Q: What surface does the binder cover on this target, a sensory transduction regulator from Gammaproteobacteria?

The target sequence, possibly a single domain: MDIKLQTNLEDPKLEFLNIEKYSDESGFGSTIHVISNGFTAMVLVTFEIGPMREFINQLKACNLRLAGSATLKPLWENWFIAFTINGTGQLAVNGKLHSAGQELSFNFMTDQTCLNTLIDNFETWQK

The starting nanobody: DVQLQASGGGSVQAGGSLRLSCVASQNLSIFQVLGWYRQVPGSQRERVALIGETGIKYAGSVEGRFTISRDNAKNSIYLQMNNLKPEDSAVYYCRAAGLKAYWGQGTQVTVSS

Here is the predicted structure of the unmutated complex.
């Protein structure tokens, strides 16, 4: 299953491709696809159920308050993706990804209305 | 499909050492996180040691006594266990996780007082 941040643009782009829950129910595998200001990464990542649940709760709180931040950060790997809402309705996205000894740090801005669809997609996927 | 074979368990007295091995049927580079877990009967499996591209993490109860390592040429990960205690007695499982997660069948470690 894929979850996509709907920026309606080719750049920026952020997608969680092929999200699969492990058969042992400990966590998830996914490929993150990001395009940000001409930089592109497609990186296999893992994350745990606890970090996923906390991230969704933080997204909901940010969306309700139109302020704050939500971070998807696994317990054991060192990648992350963070979403921050400012008071003017913009959504800042920043993160760090690792692959084969290389690192991409990225950031971009989009409309906070992307957040509603993102939350809905994560909640639907969990059901 | 990936197969993991764990070995190196056995019986030792407290203060002893053992080295566990886990051989994968595939190149280790397809996995993001590799590690060792342990389980006593009636309890949940617990994380012991994890190794990934950007680091190594240990459970607090084994830090300073256990060392995880990998040998990509042999498709293997290892757990060197020093200064073993009776509470380290468990079945030890290796795990490899990428898009999917795979478990070894386990190896018994028994530490006597």
């Amino acid at each position: 299953m894929d979850i996509k941040l709907q920026t309606n643009l080719e750049d920026p782009k952020l997608e969680f491709l092929n999200i699969e829950k492990y058969s042992d129910e400990s966590g998830f595998g996914s490929t993150i696809h990001v395009i940000s200001n001409g930089f592109t990464a497609m990186v296999l990542v893992t994350f745990e159920i606890g970090p996923m649940r906390e991230f969704i709760n933080q997204l909901k709180a940010c969306n309700l308050r139109l302020a704050g931040s939500a971070t998807l950060k696994p317990l054991w790997e060192n990648w992350f993706i963070a979403f921050t809402i400012n008071g003017t309705g913009q959504l800042a996205v920043n993160g760090k990804l690792h692959s084969a000894g290389q690192e991409l740090s990225f950031n971009f801005m989009t409309d906070q209305t992307c957040l509603n669809t993102l939350i809905d997609n994560f909640e639907t996927w969990q059901k | 499909d990936v197969q993991l074979q764990a070995s190196g368990g056995g019986s030792v007295q407290a203060g002893g050492s053992l080295r566990l091995s886990c051989v994968a049927s595939q190149n280790l580079s397809i996995f993001q996180v590799l590690g060792w877990y342990r389980q006593v009967p009636g309890s949940q499996r617990e994380r012991v040691a994890l190794i990934g591209e950007t680091g190594i993490k240990y459970a607090g109860s084994v830090e300073g006594r256990f060392t995880i390592s990998r040998d990509n040429a042999k498709n293997s990960i290892y757990l060197q266990m020093n200064n073993l205690k009776p509470e380290d007695s468990a079945v030890y499982y290796c795990r490899a996780a990428g898009l999917k997660a795979y478990w070894g069948q386990g190896t018994q470690v028994t530490v006597s007082s």

A: It covers several strands and their neighboring loops. On the target, L44, V45 and T46 lie in a strand, flanked by a loop carrying Y22, D24 and S26, another running from L75 to N78, and the stretch from H98 to G101. Numbering is sequential along each chain, with no antibody scheme. All structures and binding effects here are computed, and none has been tested experimentally.

Q: Each trial puts swaps into the parent, the best nanobody so far. What does V33H+L50Y do?

A: It ranks lower. In the parent, V33 in CDR1 rests against the target's E77, and L50 in CDR2 against its W76. Both replacements bring bulkier rings, which may crowd that loop, but no reliable pose emerges and neither swap can be singled out.

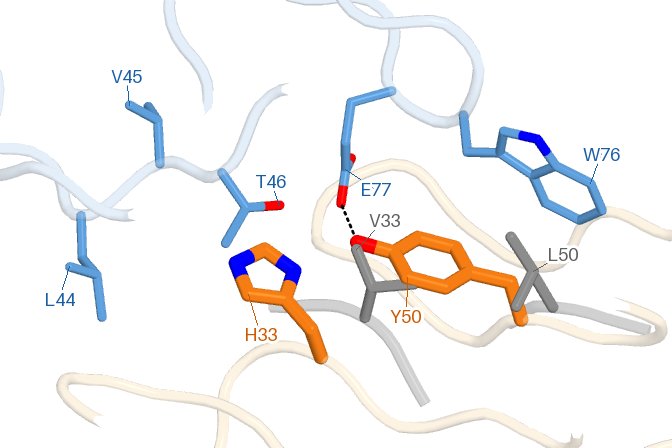
V33H+L50Y near the target's T46, W76 and E77, with old side chains gray, new ones orange and target residues blue. Throughout, dashed lines are the polar contacts of just the one model drawn; the text goes by what most predictions agree on, which may be fewer bonds.

Q: What about A97G+G98R in CDR3?

A: This is expected to be a much weaker binder. The parent meets the target's Y22 through the A97 methyl group and a hydrogen bond from the G98 backbone. Removing that methyl or adding a long arginine could disturb the fit, though the variant's placement is too uncertain to tell.

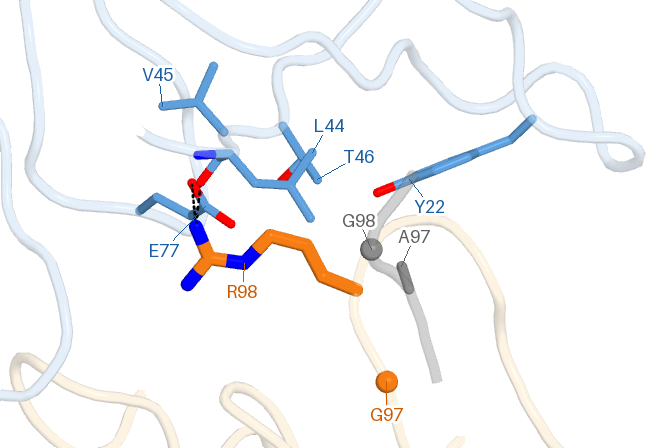
A97G+G98R with the target's Y22, L44 and T46.

Q: And Q32A in CDR1?

A: It ranks higher and becomes the parent. Glutamine lay against the target's L44 and T46; alanine sits against L44 and V45, while the binder's V33 reaches T46. A small nonpolar group seems to suit this hydrophobic strand, even though the binder's E53 stops packing against target A100 and its K57 loses a hydrogen bond to target L75.

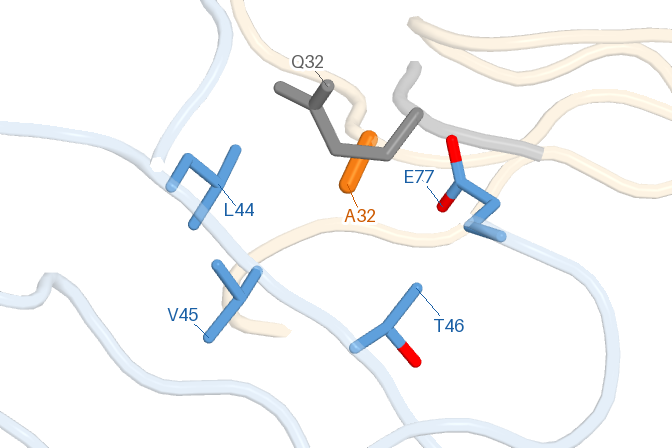
Q32A beside the target's L44, V45 and T46.

Q: How does R95G in CDR3 fare?

A: It is expected to hurt badly. Arginine forms a salt bridge with the target's D24 and a hydrogen bond with its S26. Glycine can supply neither, which plausibly explains why the prediction finds no dependable pose.

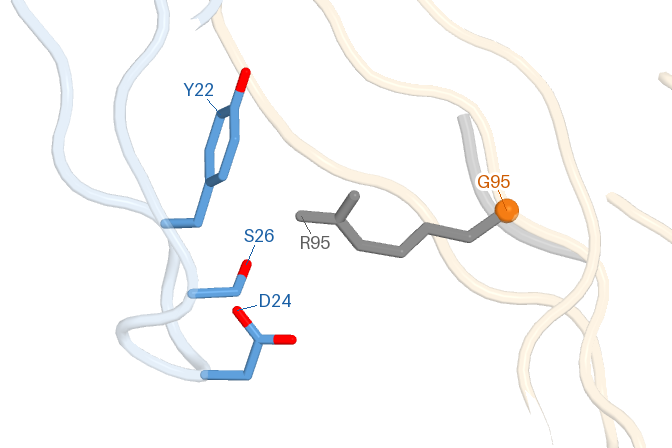
R95G with the target's Y22, D24 and S26.

Q: What happens with L50S?

A: The ranking is essentially unchanged, so the parent keeps leucine. Serine still touches the target's W76, suggesting that this contact does not require a large hydrophobic side chain.

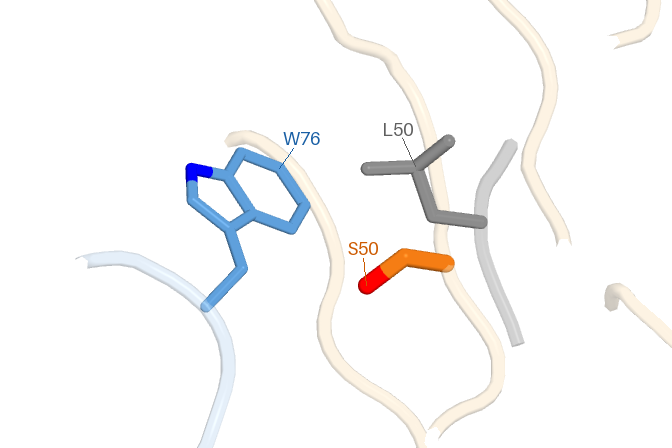
L50S next to the target's W76.

Q: And G98T?

A: That ranks far lower, with no trustworthy placement of the binder. The parent's hydrogen bond to target Y22 comes from the backbone, and a branched threonine may lack room there or disfavor the loop shape that presents it.

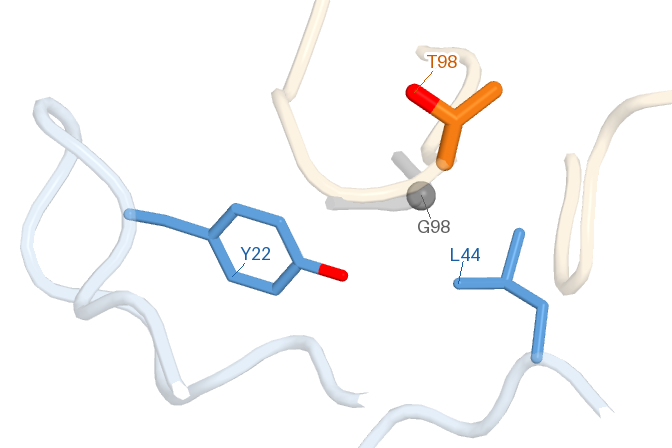
G98T near the target's Y22 and L44.

Q: What does T54D in CDR2 do?

A: It is expected to help greatly, and it is carried forward. Threonine hydrogen-bonded to the target's E77 and the backbone of N78. Aspartate gives up the E77 bonds, engages both the side chain and backbone of N78, and still lies against target H98. The binder's E53 also gains a backbone-to-backbone hydrogen bond with target G101. These interactions apparently outweigh putting a negative charge close to E77.

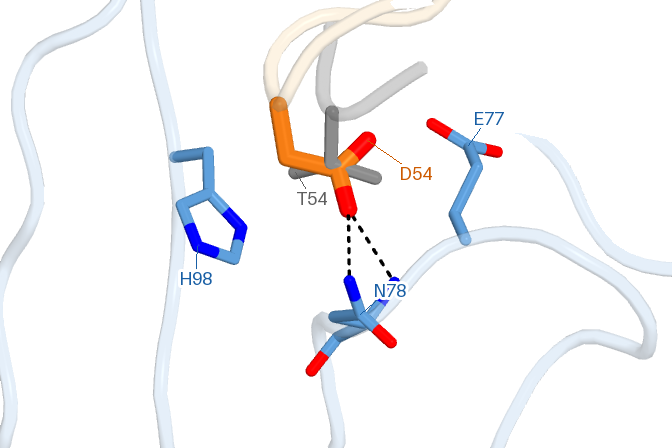
T54D among the target's E77, N78 and H98.

Q: How does E53D+D54S compare?

A: It falls far below the parent. Shortening CDR2's residue 53 preserves packing on the target's H98 and S99 but loses the hydrogen bonds to its A100 and G101. Serine at 54 still bonds to target N78, without the charge. Either swap could be responsible.

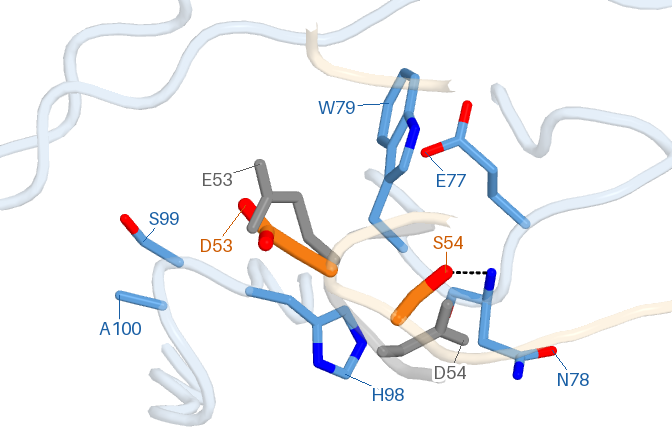
E53D+D54S with the target's N78, H98, S99 and A100.

Q: And L50G+D54N?

A: The prediction is for a far weaker binder. Glycine at 50 all but loses the target's W76. Asparagine at 54 stays against target H98, but now bonds to N78 only through its own backbone. The cost may come from lost packing, altered hydrogen bonding or both.

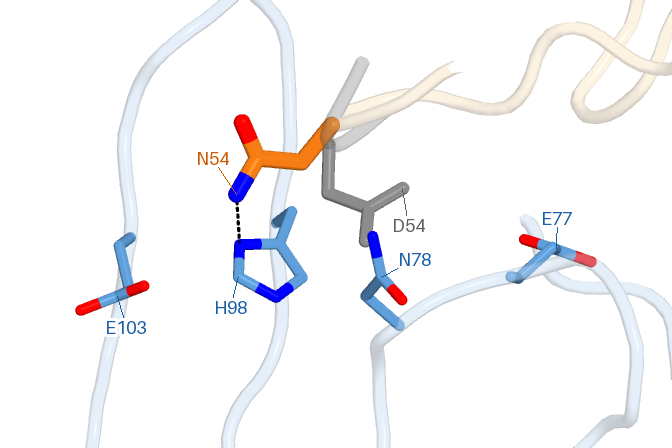
D54N with the target's E77, N78 and H98.

Q: What comes of G52N+A101F?

A: The pair ranks much lower. The binder's G52 in CDR2 only grazes target E77, and its A101 in CDR3 sits against target Y22. Both swaps enlarge very small residues, so crowding is plausible, but without a credible pose the cause stays open.

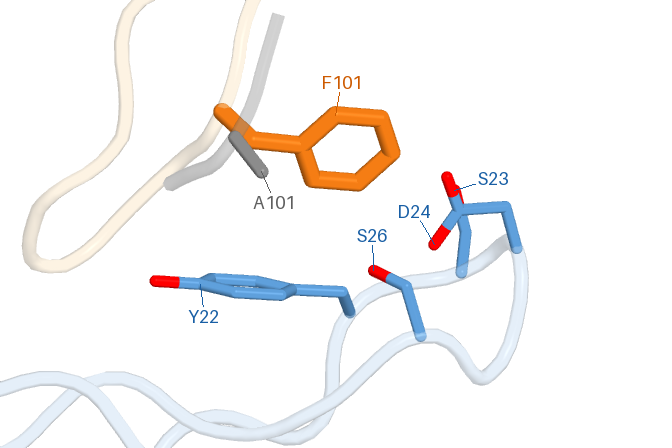
A101F near the target's Y22, D24 and S26.

Q: What about E53D alone?

A: It is expected to hurt severely. Aspartate keeps contact with the target's S99 and the A100 backbone, but loses the H98 packing and the G101 hydrogen bond. With the charge unchanged, glutamate's extra reach seems to matter. This swap could by itself account for the drop with E53D+D54S.

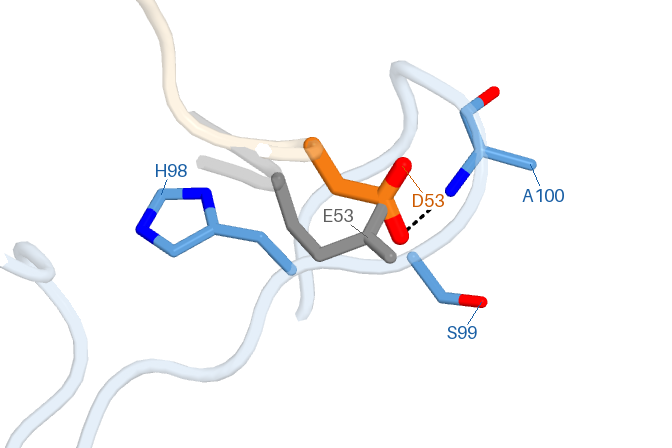
E53D beside the target's H98, S99 and A100.

Q: How does V33N+Y58H do?

A: It ranks higher, and both swaps enter the parent. Valine merely packed against the target's T46, whereas asparagine hydrogen-bonds to T46 and E77, as an amide between polar neighbors can. The binder's A32 also picks up target V45, and its L50 picks up E77. Residue 58 in CDR2 hardly reaches target W76 as either tyrosine or histidine. The contacts point toward N33, but neither swap is isolated.

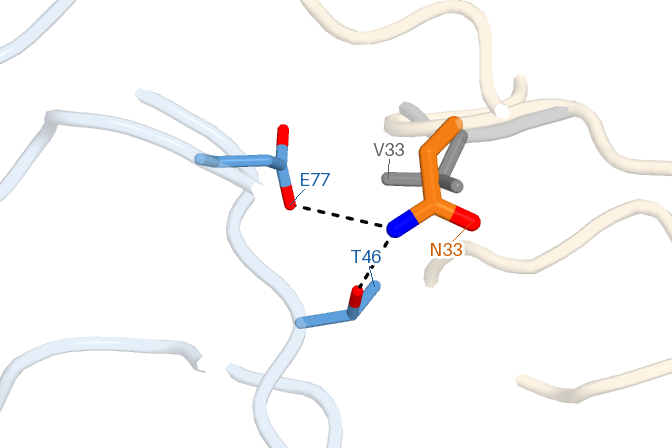
V33N with the target's T46 and E77.

Q: And I30T in CDR1?

A: It ranks about level and is not kept. Both side chains only brush the target's L44, so polarity here probably matters little. The binder's A97 loses its packing on target Y22 at no evident cost.

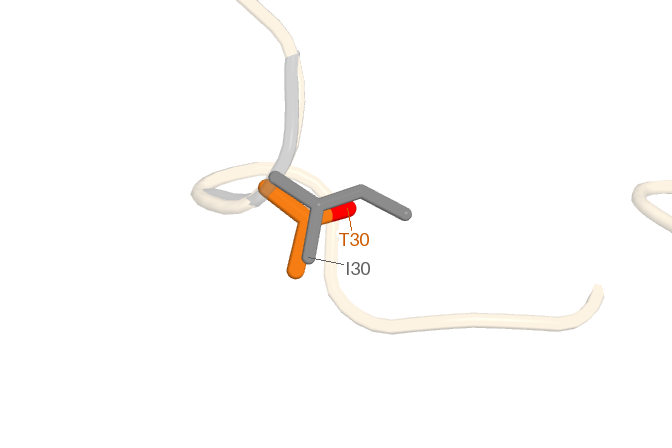
I30T, with no target residue close enough to be drawn.

Q: What does G98I do?

A: A much weaker binder is expected. The backbone bond to the target's Y22 disappears and the pose shifts, leaving isoleucine scarcely touching target L44. The binder's A32 leaves the strand, while its Y37 and Q44 meet Y22 instead. Together with the threonine and arginine variants, this suggests that position 98 needs glycine's small size or backbone freedom.

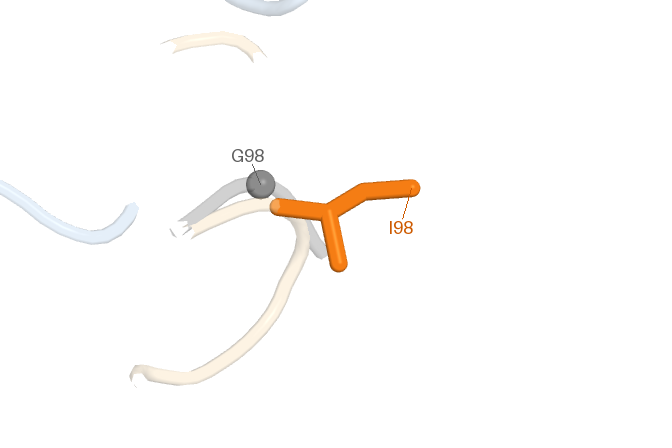
G98I, with the old binder laid onto the new pose and no target residue near enough to be drawn.

Q: What about the reversal, D54T?

A: It ranks lower. Threonine still packs against the target's N78 and H98, but aspartate's hydrogen bonds to N78 are gone. Relieving the like-charge pairing with target E77 apparently does not make up for them.

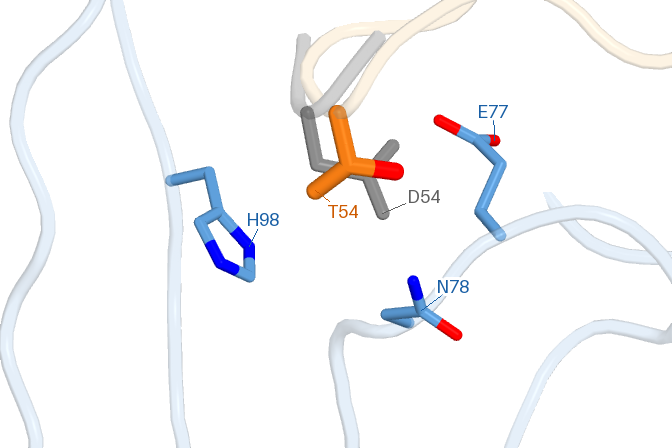
D54T with the target's E77, N78 and H98.

Q: And K57R in CDR2?

A: No real change is expected, and lysine stays. Both long, positive side chains lie against the target's W76. Arginine adds a hydrogen bond to the backbone of target L75, but that brings no clear benefit.

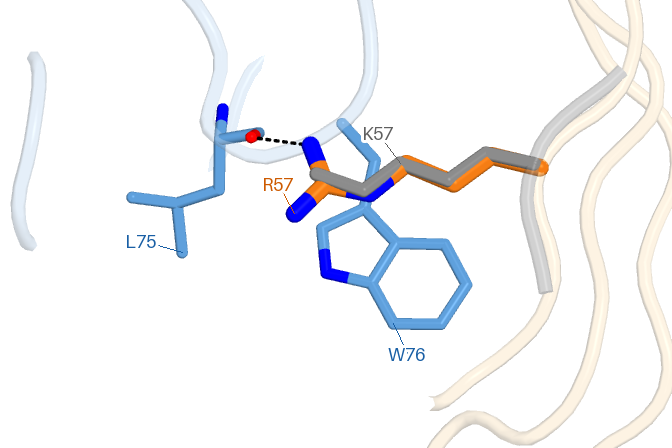
K57R beside the target's L75 and W76.

Q: How does D54Y fare?

A: It ranks far lower. The ring packs against the target's N78 and H98 but makes none of aspartate's hydrogen bonds. Packing alone seems a poor substitute for a compact carboxylate here.

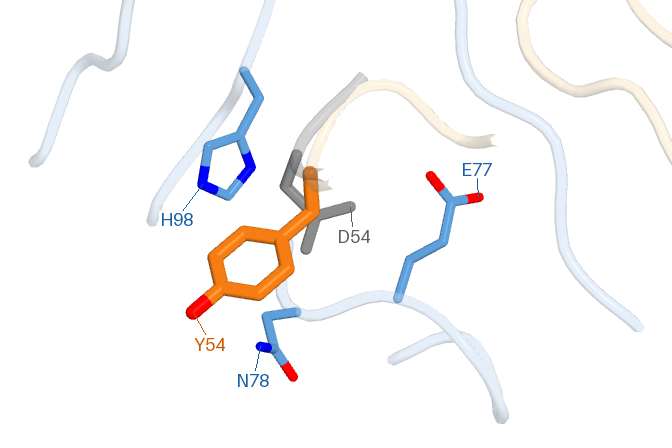
D54Y among the target's E77, N78 and H98.

Q: Which design is best overall?

A: The one carrying Q32A+V33N+T54D+Y58H. It ranks far above the start, and its interface is predicted with confidence.

Its sequence: DVQLQASGGGSVQAGGSLRLSCVASQNLSIFANLGWYRQVPGSQRERVALIGEDGIKHAGSVEGRFTISRDNAKNSIYLQMNNLKPEDSAVYYCRAAGLKAYWGQGTQVTVSS

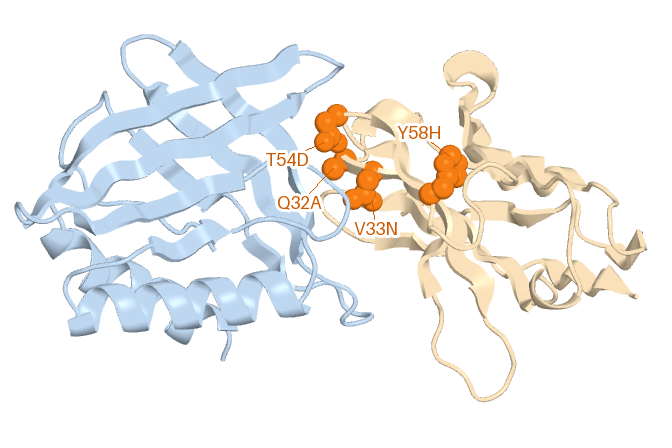
The whole final complex, with the target pale blue, the binder pale orange and side chains that differ from the start as orange spheres.

Q: So what does this target want from a binder?

A: In CDR2, the predictions favor glutamate at 53, long enough to lie along the target's H98 and S99 and bond to its A100 backbone, and aspartate at 54 to engage target N78. In CDR1, they favor a small alanine at 32 against the target's L44 and V45, and probably asparagine at 33 between its T46 and E77. In CDR3, they favor arginine at 95 facing the target's D24 and S26, and glycine at 98, whose backbone bonds to target Y22, with alanines at 97 and 101 alongside.

The binder's R47, L50, K57 and A59 cover the target's W76, with serine tolerated at 50 and arginine at 57. Position 30 accepts threonine. The predictions argue against adding a side chain at 98, stripping the one at 95, shortening 53, or trading the aspartate at 54 for a residue that only packs.